# Mutating a nanobody against queuine tRNA-ribosyltransferase

The target is a queuine tRNA-ribosyltransferase, from a family of enzymes that exchange bases in tRNA.

Target sequence: MIHYHGGPITPDTCAMKAWKGRHAFISFAHSGQINLAAEYCQSFALDNGAFTAWKAAGKNKIDWSDYYEFVARWKNHPGFDFAIIPDVIDGGEEENEALLDEWPHGEFFGVPVWHMNESDERFIRLCNEYPRVAIGSCGDYDVKRPNLAVARMKDLIRYVVDAHSQPVTKLHGLRMLNPLIFTKLPLASADSTNVARNIGIDKAWSGAYAPASKETRAALMVERIESHNSPGSLAYCEQRDRFDMQLQLAV

Starting nanobody (VHH), 120 residues: QVKLQQSGGGLVQPGGSLRLSCAASESISGILFQGWYRQAPGNQRELVATIVIGGYLVYADSVKGRFTISRDNAKNTVYLQMNNLEPGDTAVYYCNLVIQIPGGLREKYWGQGTQVTVSS

Computed backbone of the complex, before any changes:
């Protein structure tokens, strides 16, 4: 699995420790470190910044043309992996479909978002049409409730696996770079801002070794996250769940 | 190159039945998806029925219990049996084939389209 570490990570020396030789997730809403990521990462992907755009629009229709130009600027960079197609924060499937129709860069560069409260049929169709599909959380399937979110995704992934129980589409977990989530699912990639939000000296280091420098803390946090991986198949995820269940019952 | 040839369709009254066929020009390996889409004027193309790689059958809610997708591998042909047709089923129906090719890429093939019209 590819571990995408979300920016901005401040200061730049911490971003270097987290990103050098690794993978960055750069939001259009906060893109100031994209040149740093492009020079030092092994690769990077672009996020649409939909939440920030939704807040700024104040119920007006969002104009995504600047984002489409931003993607056009970077999509041919050797380190570019993909860009997240715009999605609607407070909308339904129809509004999200309209944004797919608007996307100017094709299915090879663009990754559609499926929200876990959307239909099964939409998930299967997107997996058929796109080589990569992003899975977004919603209020009912918030990633703060990982068991419900994991269960919802497992129910759908079974419709898009091959004879070896491997997903036929590269699945990206939006805000799911959490070992409690991504070790239970056959994800190709996931992102989070965990490093950016938690490199401070505060409660994130309580009860553990607390390195003095933010740069050392950034490096250690990235190393801890990247020591975990997603299983390559749904069957292995389900086998692990049965083993964990057996351990609980054997008490 | 693979070609998808559609047959069937036409004009029927409400409550009627039609069977659509989609024949591939050759036997194909690496199939991820075989299915049927439809598009009414002014609307987006929508999934109707599909056979996914694991052999599961998936139907749109609007057609469940009325439509049946099936496959004859010996003839390289996929069928859509449409029963109890409604005016809302009026559309151009397209068969779709998606195969996985080296590098994890996809090739997508579409049939030419078949008009289905449900009116009194």

The site spans helical target residues, including E121, I124, R125, N128, E129 and Y159, and loop residues, including E107, F108, Y130, P131, D162 and V168. Numbering is sequential along each chain and follows no antibody scheme.

All structures and binding effects here are computed predictions, not measurements. Each trial mutates the running best, initially the starting design, and mutations carry forward only where stated.

## 1. V52→M + Y56→V

Of the starting design and this variant, the better predicted binder is the starting design. In its CDR2, V52 grazes target I124 and Y159, while Y56 rests against Y159. The variant cannot be placed reliably, so a crowding methionine and a lost aromatic ring are only possible explanations.

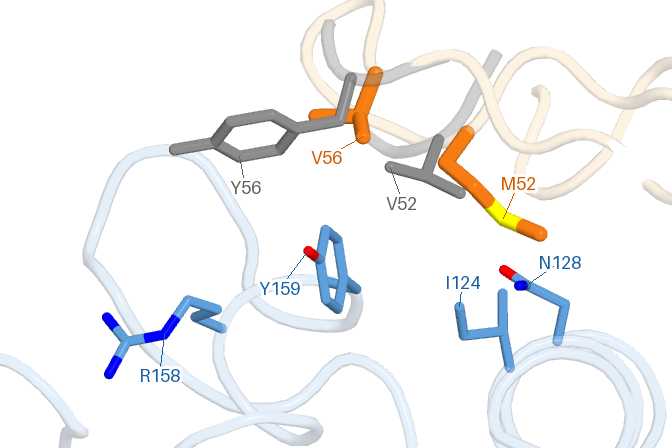
V52→M + Y56→V near target I124, N128, R158 and Y159, with old side chains gray, new ones orange and target residues blue. In every panel, a dashed line is a polar contact in that particular model; some don't hold up in repeat predictions, and the text doesn't count them.

## 2. Y59→W + L105→F

Predicted affinity following these mutations decreases. Beforehand, Y59 in CDR2 just reaches target E121, and L105 in CDR3 leans on target F108. Both replacements are bulkier and may fit poorly, but the variant has no trustworthy binding geometry in which to check.

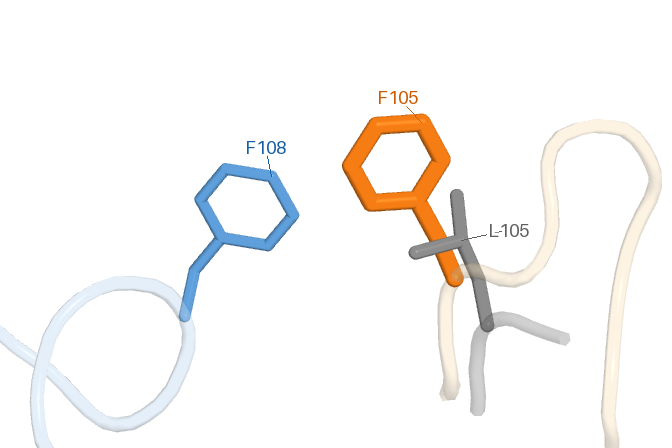
L105→F beside target F108.

## 3. T50→M + I53→T

When this pair is applied, binding should strengthen. In CDR2, position 50 trades a faint contact with target I124 for one with N128. T53 keeps the contact I53 makes with target D162 but loses V168; a small polar side chain plausibly suits the neighboring carboxylate.

Elsewhere, binder Y37 meets target N128, binder V52 meets target V160, and binder G54 forms a backbone hydrogen bond with target V161, although binder K108 loses its packing against target E129. The gain may come from CDR2 settling differently. Both mutations carry forward.

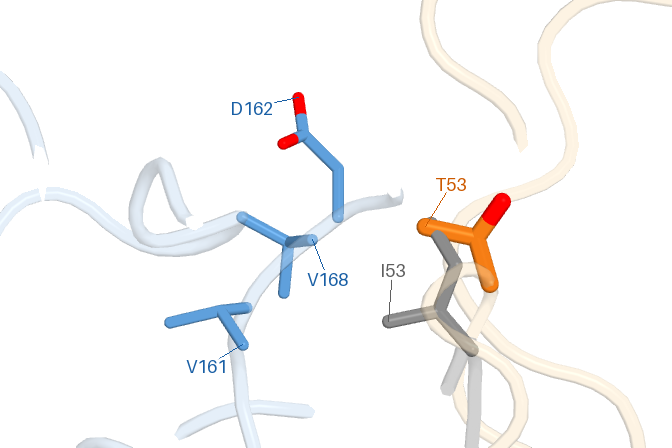
I53→T with target V161, D162 and V168.

## 4. L32→N + F33→L + Y56→R

Between the running best and this variant, the better predicted binder is the variant. The pose shifts. In CDR1, position 32 moves from target V168 to N128, a reasonable partner for a polar amide. F33 lies against target C127, N128 and V168, whereas L33 lies against R125 and N128. R56 keeps the tyrosine's contact with target Y159.

Binder M50 now fits against target I124 and R125, and binder V52 against I124. This hydrophobic packing may outweigh the lost links from binder Y37 to target N128 and binder Q44 to target D101. No single mutation can be credited, and all three carry forward.

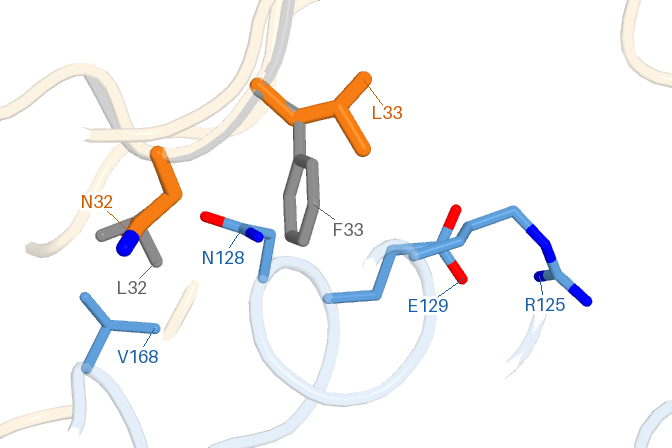
F33→L + L32→N near target R125, N128, E129 and V168, with the old binder laid onto the new pose.

## 5. R56→V + R106→L

Modelled affinity, with the running best as reference, falls sharply. V56 still touches target Y159, so the visible damage is in CDR3. There, R106 hydrogen-bonds to the target backbone at C127, N128 and V168 and lies along E129, Y130 and P131. Leucine has no side-chain donors and keeps only the packing on E129 and Y130, which probably explains much of the loss.

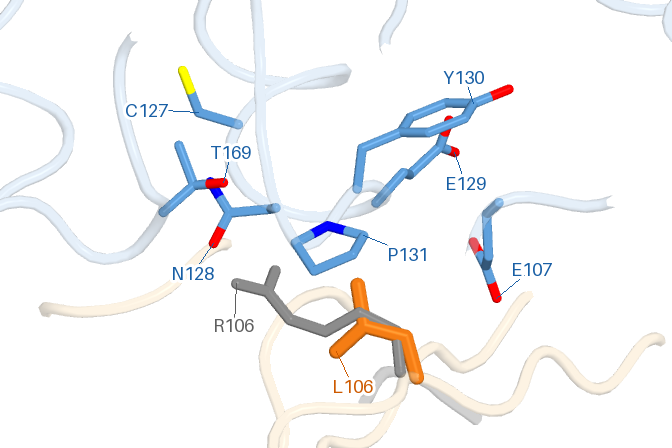
R106→L among target C127, N128, E129, Y130 and P131.

## 6. L33→F + G54→S + K108→R

With these mutations, binding is expected to weaken greatly. In the running best, L33 sits against target R125 and N128, and G54 has no consistent partner. K108 in CDR3 forms a salt bridge with target E107 and rests on E129. The variant yields no dependable complex, so the contacts cannot show which mutation matters.

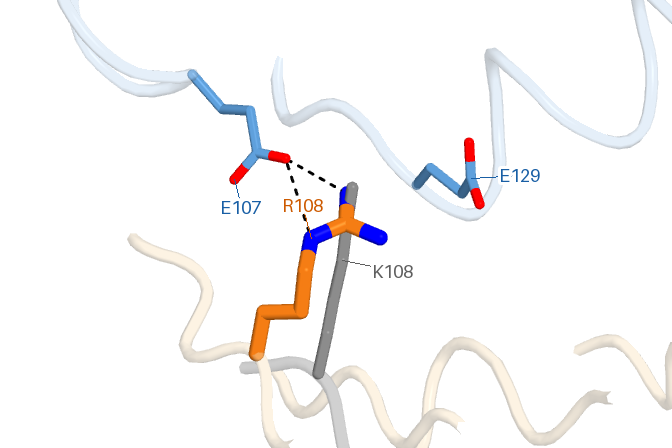
K108→R beside target E107 and E129.

## 7. G54→S + R56→Y

Of the running best and this variant, neither is clearly the better predicted binder. S54 adds a hydrogen bond to the backbone of target Y159, and Y56 reaches target I124 as well as Y159. These additions bring no net gain, perhaps because losing glycine's flexibility or arginine's charge offsets them. Serine at 54 is at least tolerated in this combination.

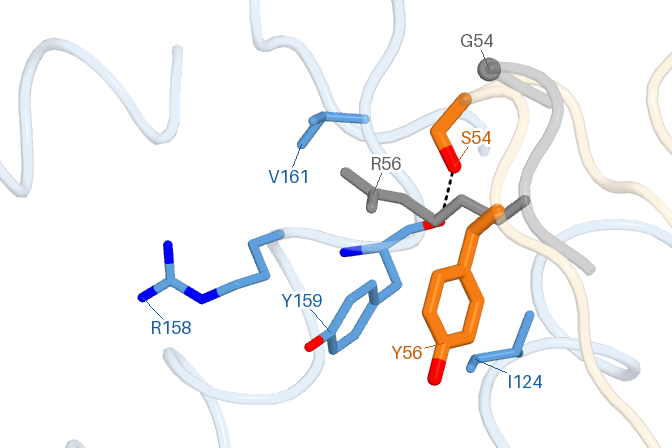
R56→Y + G54→S near target I124, R158, Y159 and V161.

## 8. L33→I + Y59→M + V98→T

Computed affinity following these mutations decreases. I33 keeps target N128 but exchanges R125 for E129, while M59 remains as marginal to target E121 as the tyrosine. In CDR3, V98 sits firmly against target E129, whereas T98 only brushes N128 and E129. Replacing a methyl with a hydroxyl may loosen that fit, though this trial does not isolate it.

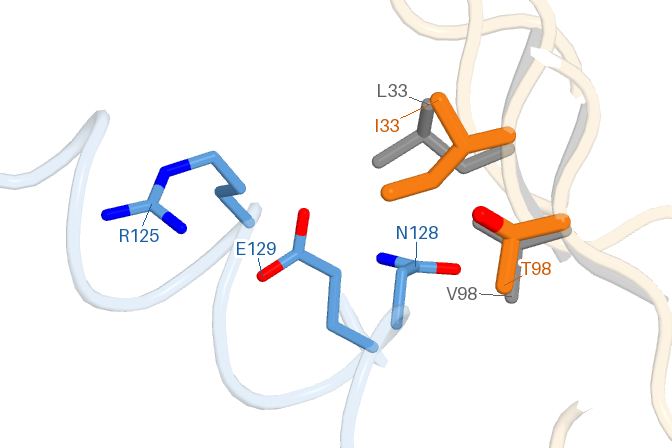
L33→I + V98→T near target R125, N128 and E129.

## 9. M50→T + R56→Y + I101→L

When these are applied, binding should weaken substantially. The short T50 loses methionine's reach to target I124 and R125. Binder L33 also parts from R125, and binder V98 from target E129. Y56 still meets target Y159, and position 101 in CDR3 has no lasting contact before or after. Since R56→Y is tolerated in trial 7, M50→T is the likeliest cause.

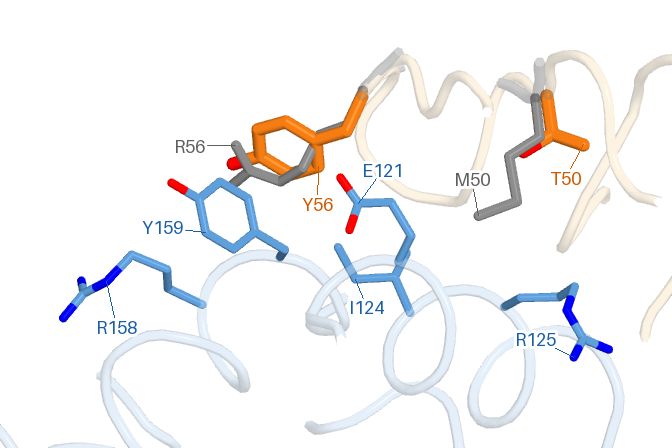
R56→Y + M50→T near target E121, I124, R125 and Y159.

## 10. N32→T + Q100→I

Against this variant, the running best remains the better predicted binder. T32 keeps the contact with target N128 and adds a hydrogen bond to its backbone. In CDR3, I100 loses the glutamine's light touch on target V168, while framework Q44 gains a contact with target E94. These small changes do not explain the decline well.

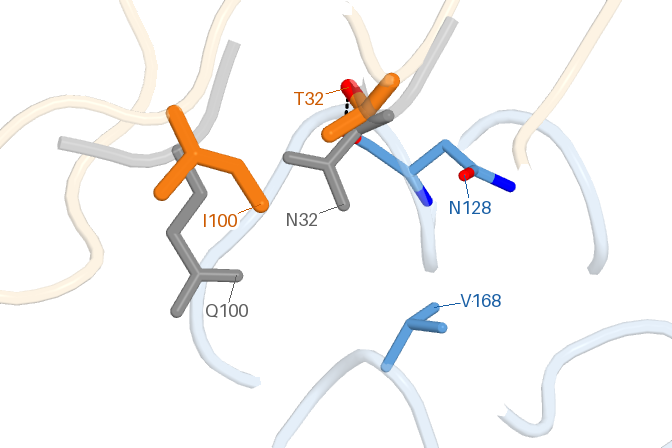
N32→T + Q100→I near target N128 and V168.

## 11. Y59→R + R106→V

Predicted affinity drops steeply following this pair. Y59 is only peripheral to target E121, but R106 is hydrogen-bonded to the target backbone at C127, N128 and V168. Valine has neither the length nor the donors to take over. That reading agrees with trial 5, although this variant's placement is too uncertain to confirm it.

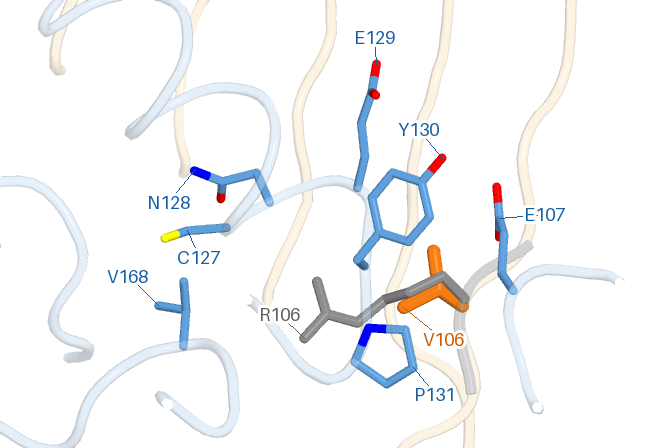
R106→V near target C127, N128, E129, Y130, P131 and V168, with the variant laid onto the earlier design's pose.

## 12. V98→N + K108→H

With these mutations, binding is expected to become much weaker. N98 only skims target N128 and E129, losing valine's snug fit on E129. H108 still lies against E129, but an ordinary hydrogen bond replaces lysine's salt bridge to target E107. A shorter, mostly neutral histidine probably suits these acidic residues less well, and either mutation could contribute.

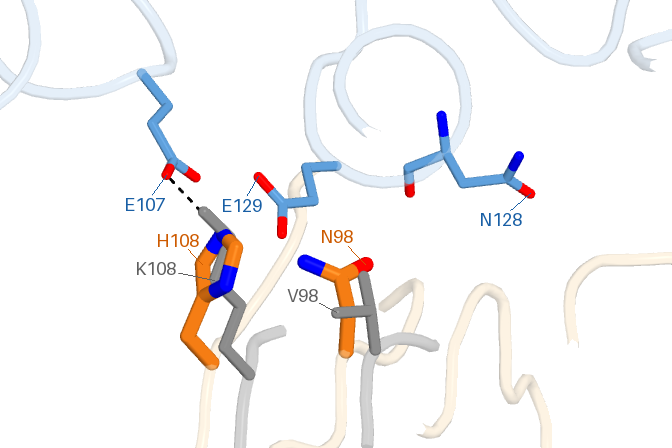
K108→H + V98→N with target E107, N128 and E129.

## 13. N32→T + Y59→R

Of the running best and this variant, neither has a clear predicted advantage. T32 again touches target N128 and hydrogen-bonds to its backbone. R59 hardly reaches target E121 despite their opposite charges. Both mutations appear tolerated, which points toward Q100→I in trial 10 and R106→V in trial 11 as the costly ones.

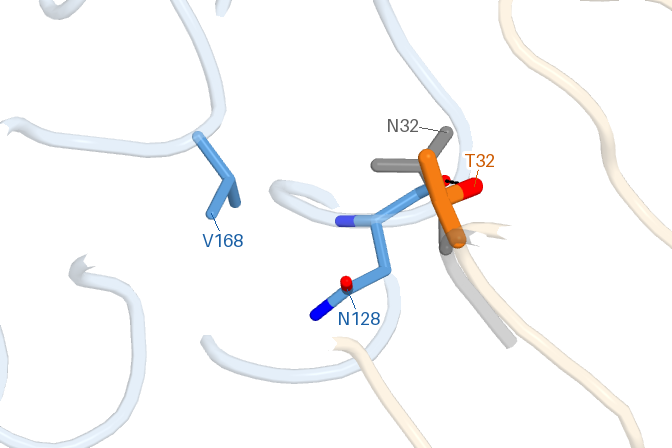
N32→T near target N128 and V168.

## 14. N32→L + M50→T

Modelled affinity following these reversions decreases greatly. They remove the amide beside target N128 and the long side chain spanning target I124 and R125. No reliable binding arrangement emerges. The result echoes trial 9, suggesting that the current pose relies on M50, though L32 may share the cost.

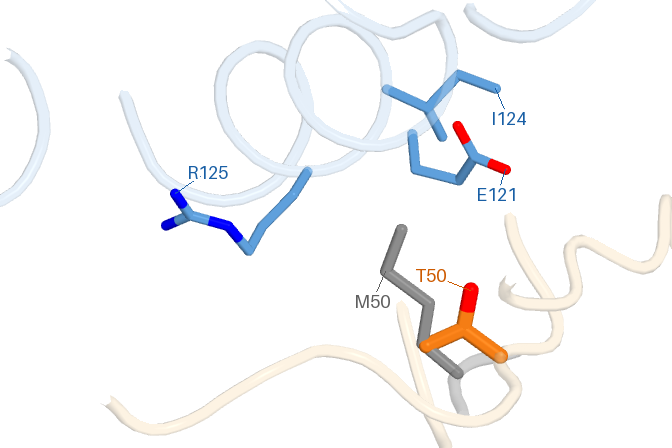
M50→T near target E121, I124 and R125.

## 15. N32→P + R106→F

When this pair is applied, binding should weaken severely. Proline replaces the asparagine next to target N128 and constrains the CDR1 backbone. Phenylalanine offers bulk near target Y130 and P131 but cannot make arginine's hydrogen bonds. Both explanations are tentative because the variant's position on the target is unresolved.

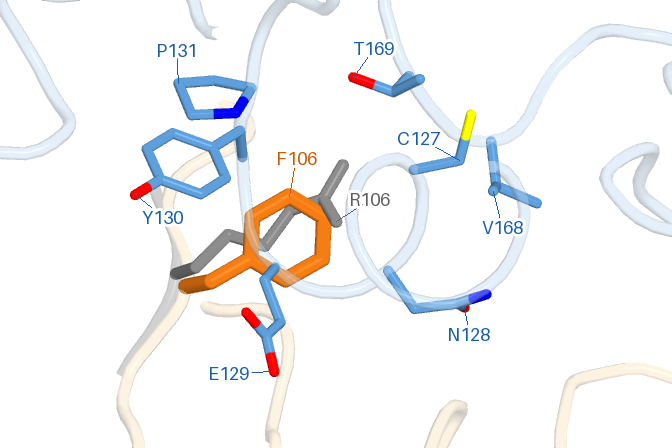
R106→F near target C127, N128, E129, Y130, P131 and V168.

## 16. L33→Q + V98→N

Of the two designs, the running best is by far the better predicted binder. Its L33 covers target R125 and N128, and its V98 meets target E129. The variant, with polar amides at both positions, gives no credible complex. Although these target residues are polar, their side-chain carbons may favor hydrophobic neighbors.

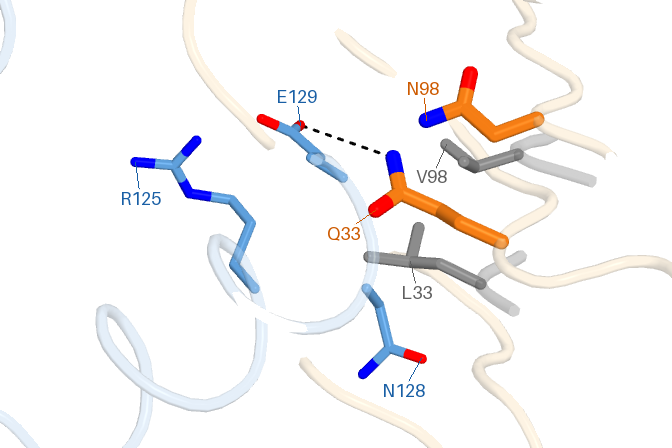
L33→Q + V98→N near target R125, N128 and E129.

## 17. L33→F + K108→R

Predicted affinity, with the running best as reference, increases. F33 keeps target N128 and exchanges R125 for E129. Whereas K108 forms a salt bridge only to target E107, R108 bridges both E107 and E129 and also lies against target F108. Its broad guanidinium group plausibly suits the paired carboxylates.

Binder V98 and R106 also gain contact with target F108, and R106 adds a hydrogen bond to the backbone of target E129. Contacts lapse between binder N32, V58 and L105 and target N128, I124 and F108, respectively. Both mutations carry forward, sharing the credit.

Trial 6 differs only by G54→S, so serine is predicted to be very costly in this combination, despite being tolerated in trial 7.

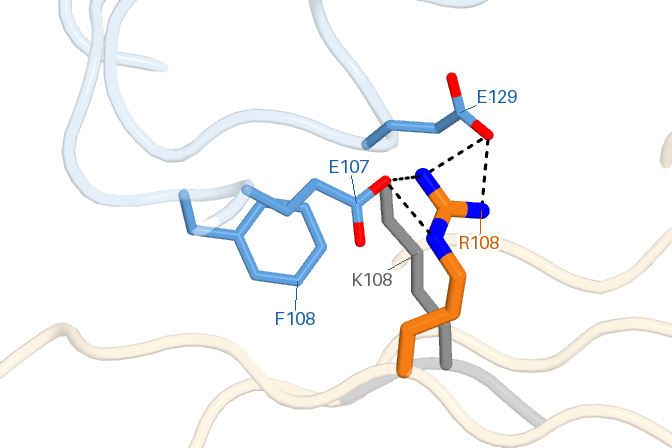
K108→R with target E107, F108 and E129.

## The final design

The trial 17 variant is the best overall, with a confidently modelled interface and far better predicted binding than the start. It carries L32→N + T50→M + I53→T + Y56→R + K108→R, with position 33 back at its original phenylalanine.

Final sequence: QVKLQQSGGGLVQPGGSLRLSCAASESISGINFQGWYRQAPGNQRELVAMIVTGGRLVYADSVKGRFTISRDNAKNTVYLQMNNLEPGDTAVYYCNLVIQIPGGLRERYWGQGTQVTVSS

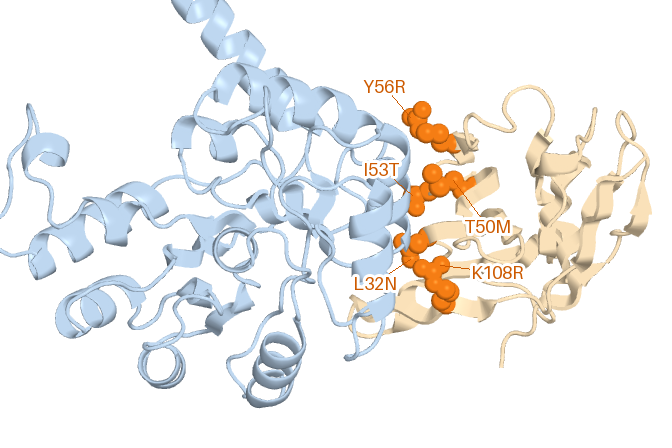
The whole final complex, with the target pale blue, the binder pale orange and side chains that differ from the start as orange spheres.

## What the target wants from a binder

The predictions favor two arginines in CDR3. Binder R106 hydrogen-bonds to the target backbone from C127 to Y130 and at V168, while binder R108 pairs with target E107 and E129.

Around the target helix, they favor hydrophobic side chains: binder M50 against I124 and R125, V52 against I124 and N128, F33 against N128 and E129, and V98 against F108 and E129. In the final model, binder T53 also touches target V168 and hydrogen-bonds to N128 through backbone, and framework Y37 and L47 meet target E129 and R125, respectively.

There appears to be more latitude at binder position 32 (asparagine or threonine), position 56 (arginine or tyrosine against target Y159) and the peripheral position 59.

The predictions disfavor designs with a hydrophobic residue at binder position 106, histidine at 108, polar residues at 33 or 98, threonine at 50 in the final pose, or serine at 54 alongside F33 and R108. Most of these preferences are inferred from combined mutations and may depend on the surrounding sequence.